Researcher: The starting design is a 78-residue minibinder against an LpdD-like chaperone-like domain-containing protein from Paucilactobacillus wasatchensis. How does it sit?

Target: MNVVVRFNVTKENYTMTAEVRTVGPDLTITVTGGDNPHVGTITAITDGTDFQTIQYPSHDGRLHKDNFISERIARQIQHHLTGSATVMAGVHVNHITKKQIAAAAPMSDNLAKQINDWLQQHPIEVKQPIYYGKNEQPH

Starting design: SLNFTDEEIEAMKKEFAERMDKYDEPDGFEILDIVINAALKYRNGGKEPEDISDYSPLLTSEEIEELVEIKMDYYENQ

Predicted complex (target, then binder):
């Protein structure tokens, strides 16, 4: 059964929200927050691989750096995965302060902890394919 | 802790300035990218880190906060 759950963290007057969706054994995770939520980066990972990240160009042509969030979370959830995970991130705070910039690290770690706690409490069952037996024939 | 020497801190401040000059007005995550990559360069013997998988998980939240303070204190108070 596919499930959607949301986790929040608030520090320095802004909020990051992680929406976690199960797709069979796999996860999609979308982290948004601040004044202009978006998807700037995508990080793909499995338990047995290093992550790979795609960074989209922003309006001014520079690559989004939300991979700080998507990679930091992907790395921390990796060993709890039963399949793949796709971690998307897009957080923008208008007139961001020094304290808000620094808060992105503990906020990302907090979201990763909430996700890992949830995965441990809700183990994802991996179904095996059903095949015909050697002596079974479809009618 | 980061345990950078005074010489390394001064080199990182120069590196922050050089990287910041590439931007008209960097956003917060661009600033994080700048401070982290400059610090990892000096931890990696002055070489750019090889790929994206080498970076963010190696620094604690406390280390990242320290780097942001070094960078922002230098520019805001100069």
């Amino acid at each position: 059964m596919n499930v959607v759950v949301r986790f929040n963290v608030t520090k320095e007057n802004y909020t990051m929200t992680a929406e976690v969706r199960t797709v069979g054994p796999d996860l999609t995770i979308t982290v948004t927050g601040g004044d202009n939520p978006h998807v700037g980066t995508i990080t793909a990972i499995t338990d047995g691989t290093d992550f790979q990240t795609i960074q989209y160009p922003s309006h001014d042509g520079r690559l989004h750096k939300d991979n700080f969030i998507s990679e930091r979370i992907a790395r921390q959830i990796q060993h709890h995965l039963t399949g793949s995970a796709t971690v998307m991130a897009g957080v923008h705070v208008n007139h961001i302060t020094k304290k808000q910039i620094a808060a992105a690290a503990p906020m990302s770690d907090n979201l990763a902890k909430q996700i890992n706690d949830w995965l441990q409490q809700h183990p994802i069952e991996v179904k095996q394919p059903i095949y015909y037996g050697k002596n079974e024939q479809p009618h | 802790s980061l345990n950078f020497t005074d010489e390394e801190i001064e080199a990182m401040k120069k590196e922050f300035a050089e990287r910041m000059d590439k931007y008209d007005e960097p956003d917060g995550f661009e600033i994080l990218d700048i401070v982290i990559n400059a610090a990892l360069k000096y931890r990696n013997g002055g070489k750019e880190p090889e790929d994206i998988s080498d970076y963010s998980p190696l620094l604690t939240s406390e280390e990242i906060e320290e780097l942001v303070e070094i960078k922002m204190d230098y520019y805001e108070n100069q």

Modeller: The structures and binding outcomes here all come from computation, not measurement. The binder's second and third helices lie against the target's Phe68 and Ile101, with salt bridges to the target's Arg62, Lys65 and Lys98. The loop between those helices hydrogen-bonds to the target's Arg72.

Researcher: Binder Leu32 rests on target Phe68 and Ile101, while Asp6 and Ile52 have no steady partners. True or false: D6P, L32E and I52E would boost predicted affinity.

Modeller: False; it drops sharply, and no reliable pose emerges. Burying a charge against hydrophobic residues is a plausible cause, though the mutations aren't separated.

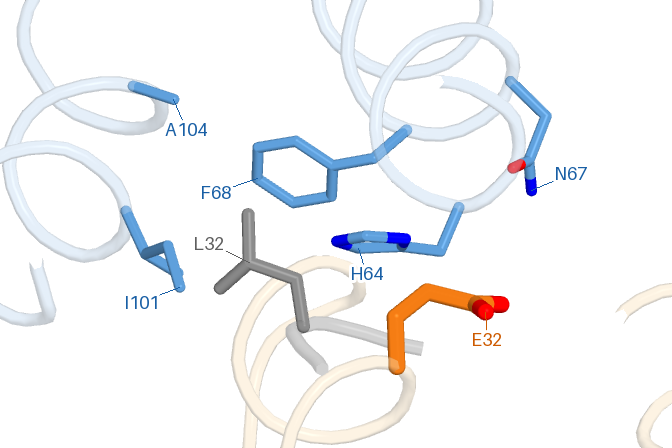
L32E near target Phe68 and Ile101, with the old side chain gray, the new one orange and target residues blue. In every panel, a dashed line is a polar contact in that particular model; only those that persist from model to model count as bonds in the text.

Researcher: Take I52V, S56N and V68A. Binder Ile52 has no regular contact, Ser56 makes a backbone hydrogen bond with target Arg72, and Val68 touches target Lys98, Ile101 and Ala102. Is this mutant expected to keep, gain or lose binding?

Modeller: Likely to lose it, and its placement is uncertain. Alanine may leave a gap where valine packed, but any of these mutations could contribute.

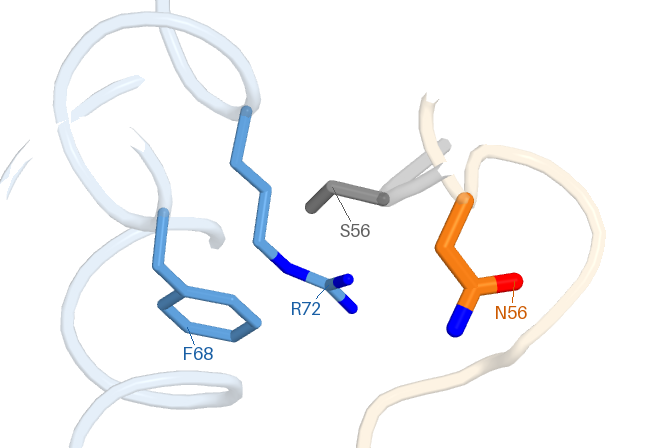
S56N beside target Phe68 and Arg72.

Researcher: Does L32F alone, replacing the leucine against target Phe68 and Ile101, sacrifice predicted strength?

Modeller: Yes, heavily, leaving no dependable pose. Phenylalanine is hydrophobic too, so its rigid, bulky ring probably doesn't fit.

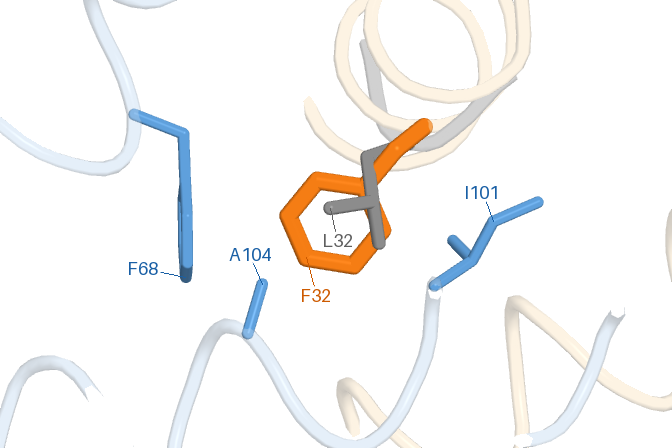
L32F with target Phe68, Ile101 and Ala104.

Researcher: Binder Asp33 packs and forms a salt bridge with target Lys65. Rate D33E: helps, hurts or neutral?

Modeller: It helps predicted binding greatly, and this mutant becomes the parent sequence. Glu33 keeps both interactions, and its extra methylene may let it reach the lysine more comfortably. Binder Glu30 and Glu65 gain packing on target Arg62 and Pro106 respectively, while binder Glu76 loses its bridge to target Lys98.

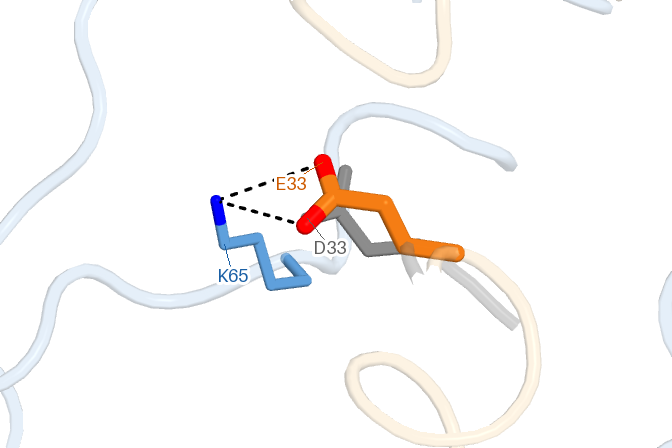
D33E beside target Lys65.

Researcher: Does L32V, shortening the side chain against target Phe68 and Ile101, leave binding intact?

Modeller: No, it is predicted to impair it. Val32 touches Phe68 but no longer Ile101, and a new backbone hydrogen bond between binder Ser53 and target Arg75 doesn't compensate. With phenylalanine also disfavored, this spot seems sized for leucine.

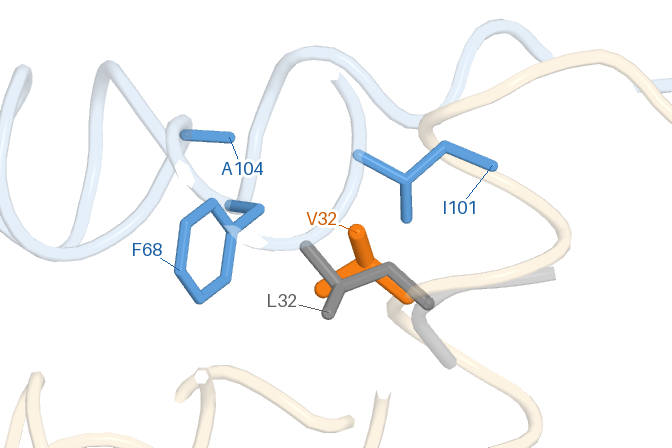
L32V with target Phe68, Ile101 and Ala104.

Researcher: Binder Phe29 touches target Lys65, Ile69, Val91 and Ala104; Asp54 and Tyr55 lack stable contacts. True or false: F29L, D54I and Y55R would raise modelled affinity.

Modeller: True, and they all enter the parent sequence. Leu29 keeps Lys65 and Ile69, adds target Asp66 and gives up Val91 and Ala104. Ile54 and Arg55 remain unpartnered, and binder Glu30 loses its packing on target Arg62. Leucine may sit more easily, but no mutation can be credited alone.

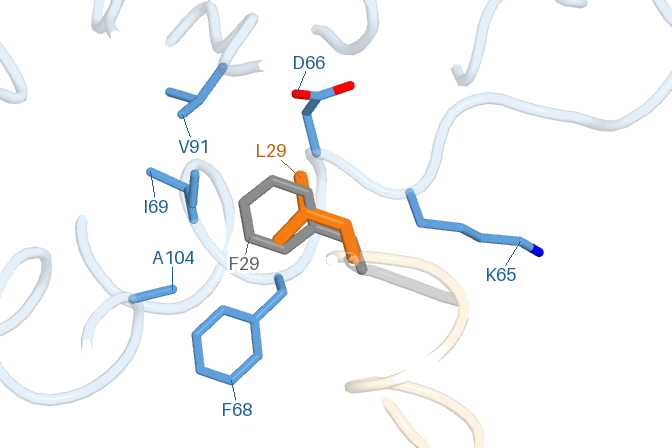
F29L among target Lys65, Asp66, Ile69, Val91 and Ala104.

Researcher: Binder Leu29 lies on target Lys65, Asp66 and Ile69, Glu30 pairs with Arg62, and Leu32 meets Phe68 and Ile101. With L29M, E30H and L32A, is binding kept, gained or lost?

Modeller: A severe loss is expected, with no credible pose. Histidine removes the negative charge and alanine most of a hydrophobic side chain; either could be costly.

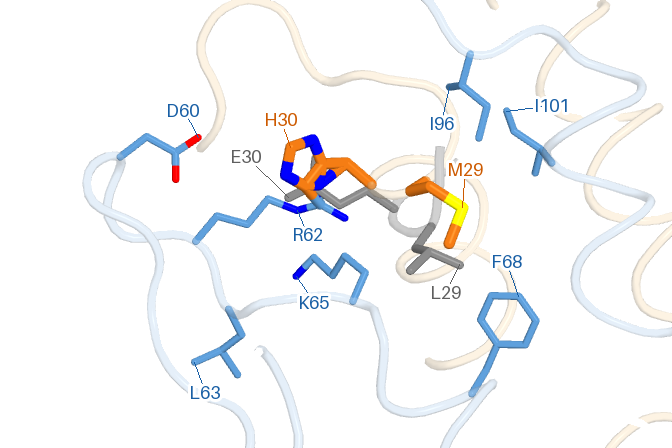
L29M and E30H near target Arg62, Lys65 and Phe68.

Researcher: Does E30D, at the salt bridge to target Arg62, sacrifice strength?

Modeller: Yes, predicted strength falls steeply. Yet Asp30 bridges to both Arg62 and target Lys65, and binder Ser56 gains contacts with target Phe68 and Arg72. Binder Leu29 does leave target Ile69, so the shorter acid may pull the helix out of position, but the contacts hardly explain so large a loss.

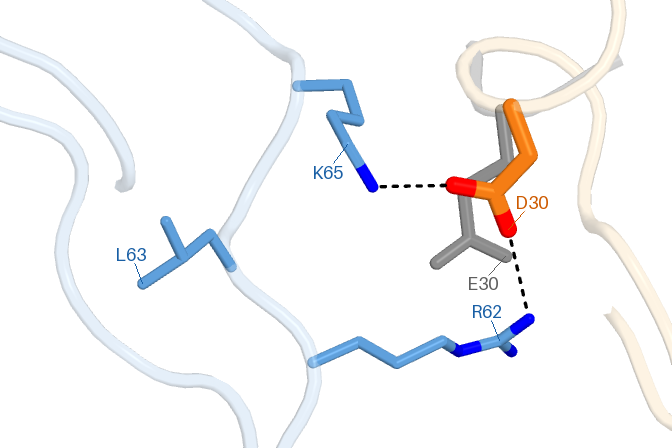
E30D with target Arg62, Leu63 and Lys65.

Researcher: Binder Asp27 sits in a loop without a steady partner. How do you rate D27S?

Modeller: Neutral in the prediction, so the parent sequence stays. Ser27 also lacks a partner, which probably explains the tolerance. Binder Leu29 and Ser56 pick up target Phe68 without evident benefit.

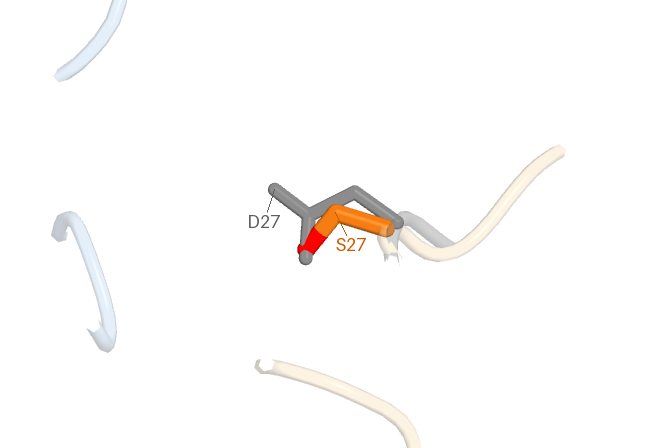
D27S, with no target residue close enough to draw.

Researcher: Binder Glu30 and Glu33 pair with target Arg62 and Lys65, and Thr60 grazes Arg72. Do E30S, E33P and T60V leave binding intact?

Modeller: No, modelled binding suffers badly and the pose is unresolved. Both acids disappear, and proline may also distort the helix.

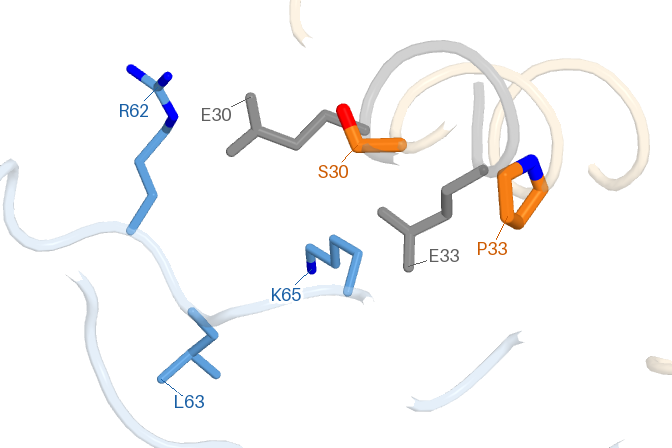
E30S and E33P laid onto the parent's pose, near target Arg62 and Lys65.

Researcher: Binder Asn37, Lys47 and Arg55 make no lasting target contacts. True or false: N37P, K47V and R55Y would boost affinity.

Modeller: False; computed affinity plunges, with no trustworthy pose. Lost contacts can't explain that. Proline lacks the backbone NH a helix needs, so Pro37 is a suspect, though never tested alone.

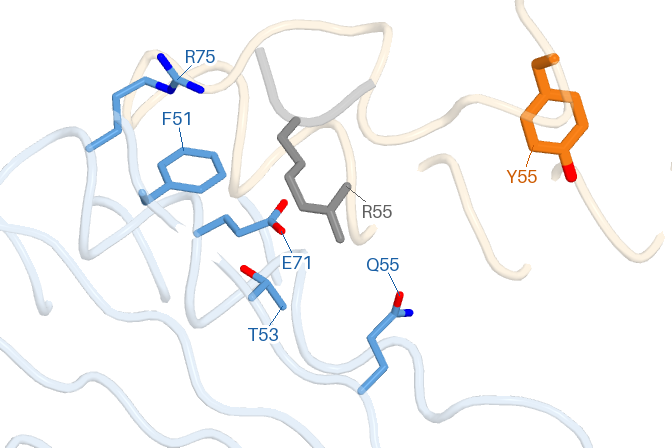
R55Y laid onto the parent's pose, near target Phe51, Glu71 and Arg75.

Researcher: Binder Gly28 brushes target Ile96 and Ile101, Leu29 rests on Lys65, Asp66 and Ile69, and Arg55 has no fixed partner. Should G28P, L29F and R55S keep, gain or lose binding?

Modeller: Likely to lose it. Yet Pro28 packs on both isoleucines, Phe29 regains target Val91 and Ala104, and Ser55 hydrogen-bonds to target Glu71 and Arg75. Binder Val68 loses target Ile101, perhaps reflecting a shifted fit. A busier interface need not be a better one.

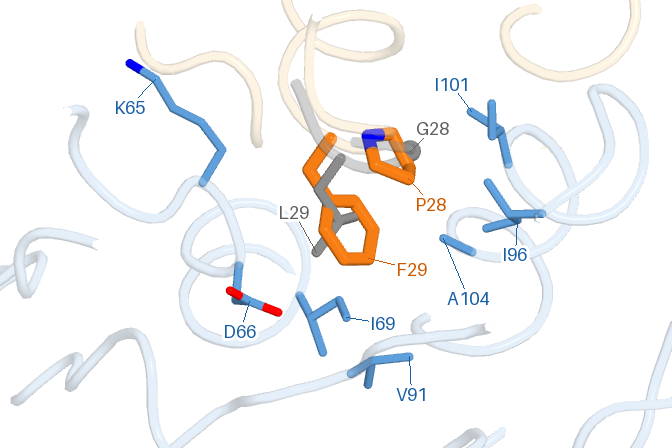
L29F and G28P near target Ile69, Val91, Ile96 and Ile101.

Researcher: Binder Pro57 only skims target Arg72. Does P57K sacrifice strength?

Modeller: No, predicted strength is preserved, and the parent sequence is unchanged. Lys57 lies against target Arg75, where like charges may offset the added packing.

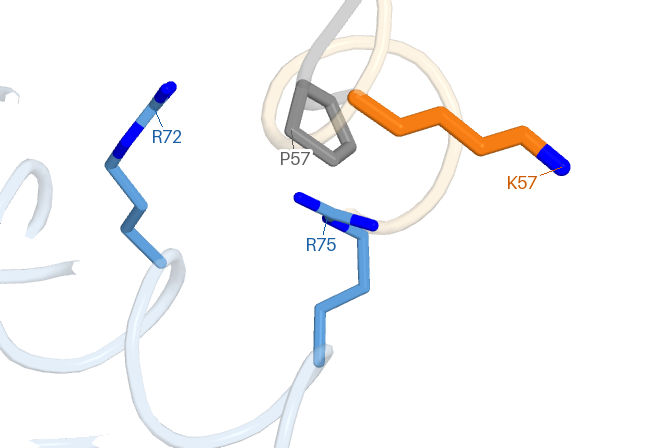
P57K beside target Arg72 and Arg75.

Researcher: Binder Tyr23 leans on target Arg62. Does Y23D help, hurt or neither?

Modeller: It hurts predicted binding severely, and no firm pose remains. Although aspartate complements arginine's charge, it probably can't replace a broad ring lying against that side chain.

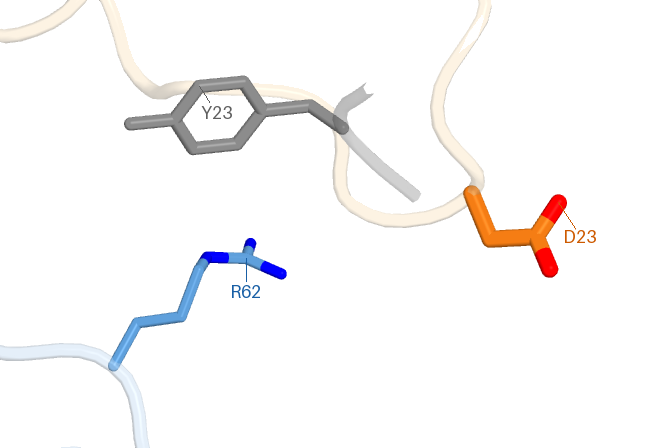
Y23D laid onto the parent's pose, beside target Arg62.

Researcher: Binder Leu29 contacts target Lys65, Asp66 and Ile69, and Glu30 bridges to Arg62. Is binding intact after L29Q and E30R?

Modeller: No, it is predicted to be greatly impaired, without a settled pose. Arg30 would face a positive patch, and Gln29 makes a packing position polar; both may matter.

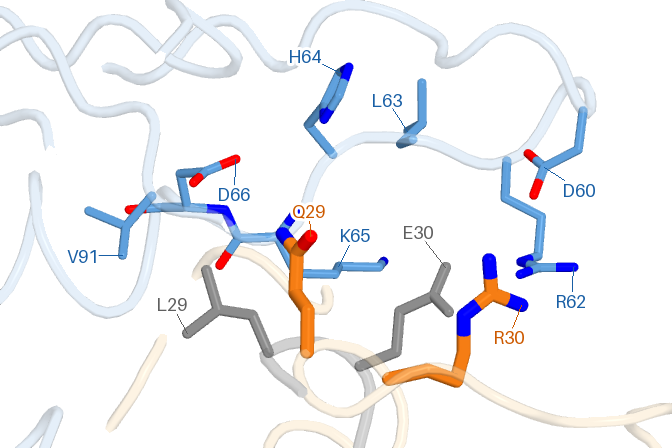
L29Q and E30R near target Arg62, Lys65 and Asp66.

Researcher: Binder Glu33 and Glu69 pair with target Lys65 and Lys98. True or false: E33D and E69D would boost predicted affinity.

Modeller: False; it goes down. Both bridges survive, but binder Glu65 loses target Pro106, a contact that arrived with D33E. That fits a preference for longer reach at 33, leaving the effect of E69D unknown.

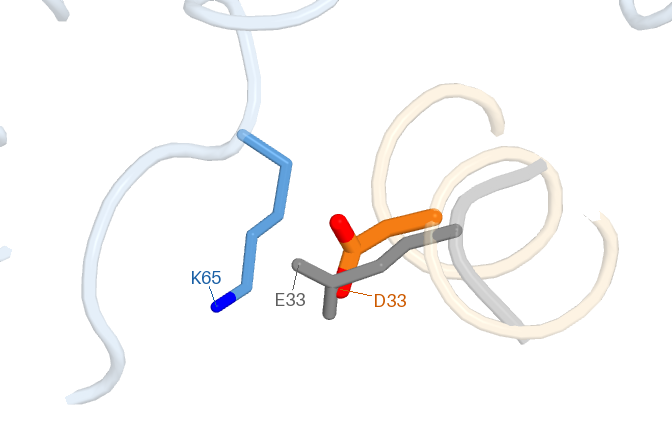
E33D beside target Lys65.

Researcher: Binder Ile36 touches target Phe68, while Ala38 has no consistent contact. Do I36V and A38V keep, gain or lose binding?

Modeller: Likely to gain it, and both join the parent sequence. Val36 still touches Phe68, and Val38 has no partner. Binder Ser56 now packs on Phe68 and hydrogen-bonds to its backbone and to target Arg72. Trimming position 36 may let the loop settle, but those contacts also appeared with E30D, so they can't be the whole explanation.

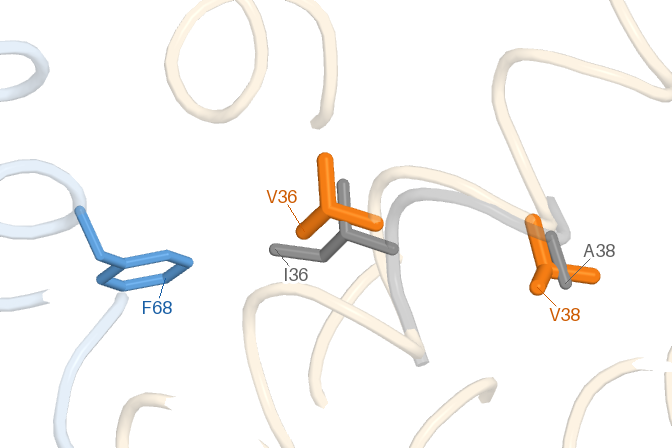
I36V and A38V with target Phe68.

Researcher: Binder Tyr23 rests on target Arg62, Ile64 on Phe68 and Ala105, and Asp73 pairs with Lys98. Do Y23K, I64M and D73N sacrifice strength?

Modeller: Yes, a great deal in the model, which gives no convincing pose. Lysine may repel Arg62, asparagine cannot form a salt bridge, and methionine changes the packing shape. Their shares are unknown.

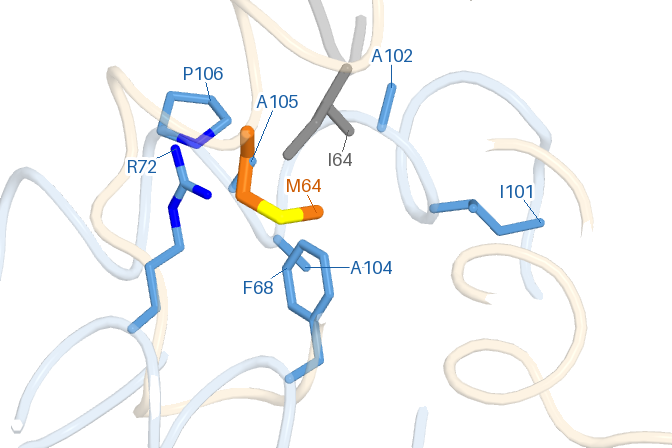
I64M laid onto the parent's pose, near target Phe68 and Ala105.

Researcher: Binder Gly28 lightly touches target Ile96 and Ile101, and Ile64 meets Phe68 and Ala105. Rate G28A with I64H.

Modeller: They hurt predicted binding badly, and the placement is unclear. Polar histidine may suit that hydrophobic patch poorly, or alanine may crowd position 28.

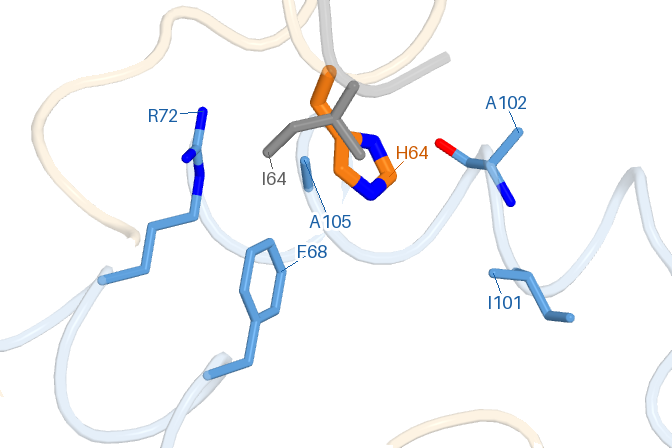
I64H near target Phe68, Ile101 and Ala105.

Researcher: Which design comes out best overall?

Modeller: The one carrying F29L, D33E, I36V, A38V, D54I and Y55R. It is predicted to bind far better than the start, with a confidently modelled interface.

Final design: SLNFTDEEIEAMKKEFAERMDKYDEPDGLEILEIVVNVALKYRNGGKEPEDISIRSPLLTSEEIEELVEIKMDYYENQ

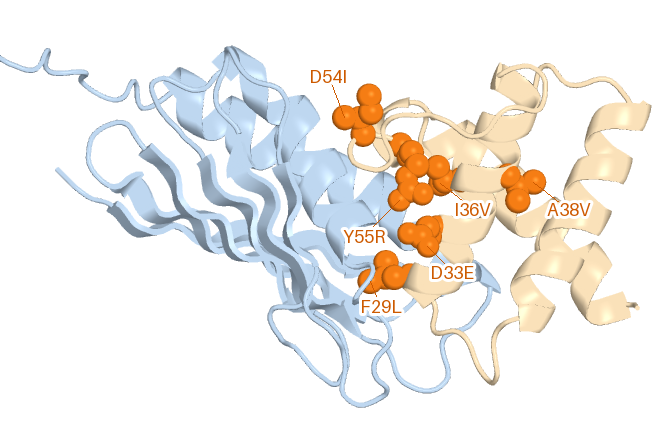
The final complex, with the target pale blue, the binder pale orange and side chains that differ from the start as orange spheres.

Researcher: What does this target want from a binder?

Modeller: The predictions favor closely fitted aliphatic side chains around the target's Phe68 and Ile101. Binder Leu32 has the clearest support, accompanied by Leu29, Ile31, Val36, Ile64 and Val68. For the target's Arg62 and Lys65, they favor binder Tyr23 and glutamates at 30 and 33, where length matters as well as charge. The best design also pairs binder Glu69 and Asp73 with target Lys98 and holds target Arg72 through its loop, though those roles aren't isolated. Binder positions 27 and 57 tolerate the substitutions tried.

The predictions disfavor resizing Leu32, shortening Glu30 or Glu33, and swapping Tyr23 for aspartate. Combined mutants also suggest avoiding polar residues in the hydrophobic patch, positive charges facing Arg62 and prolines within helices.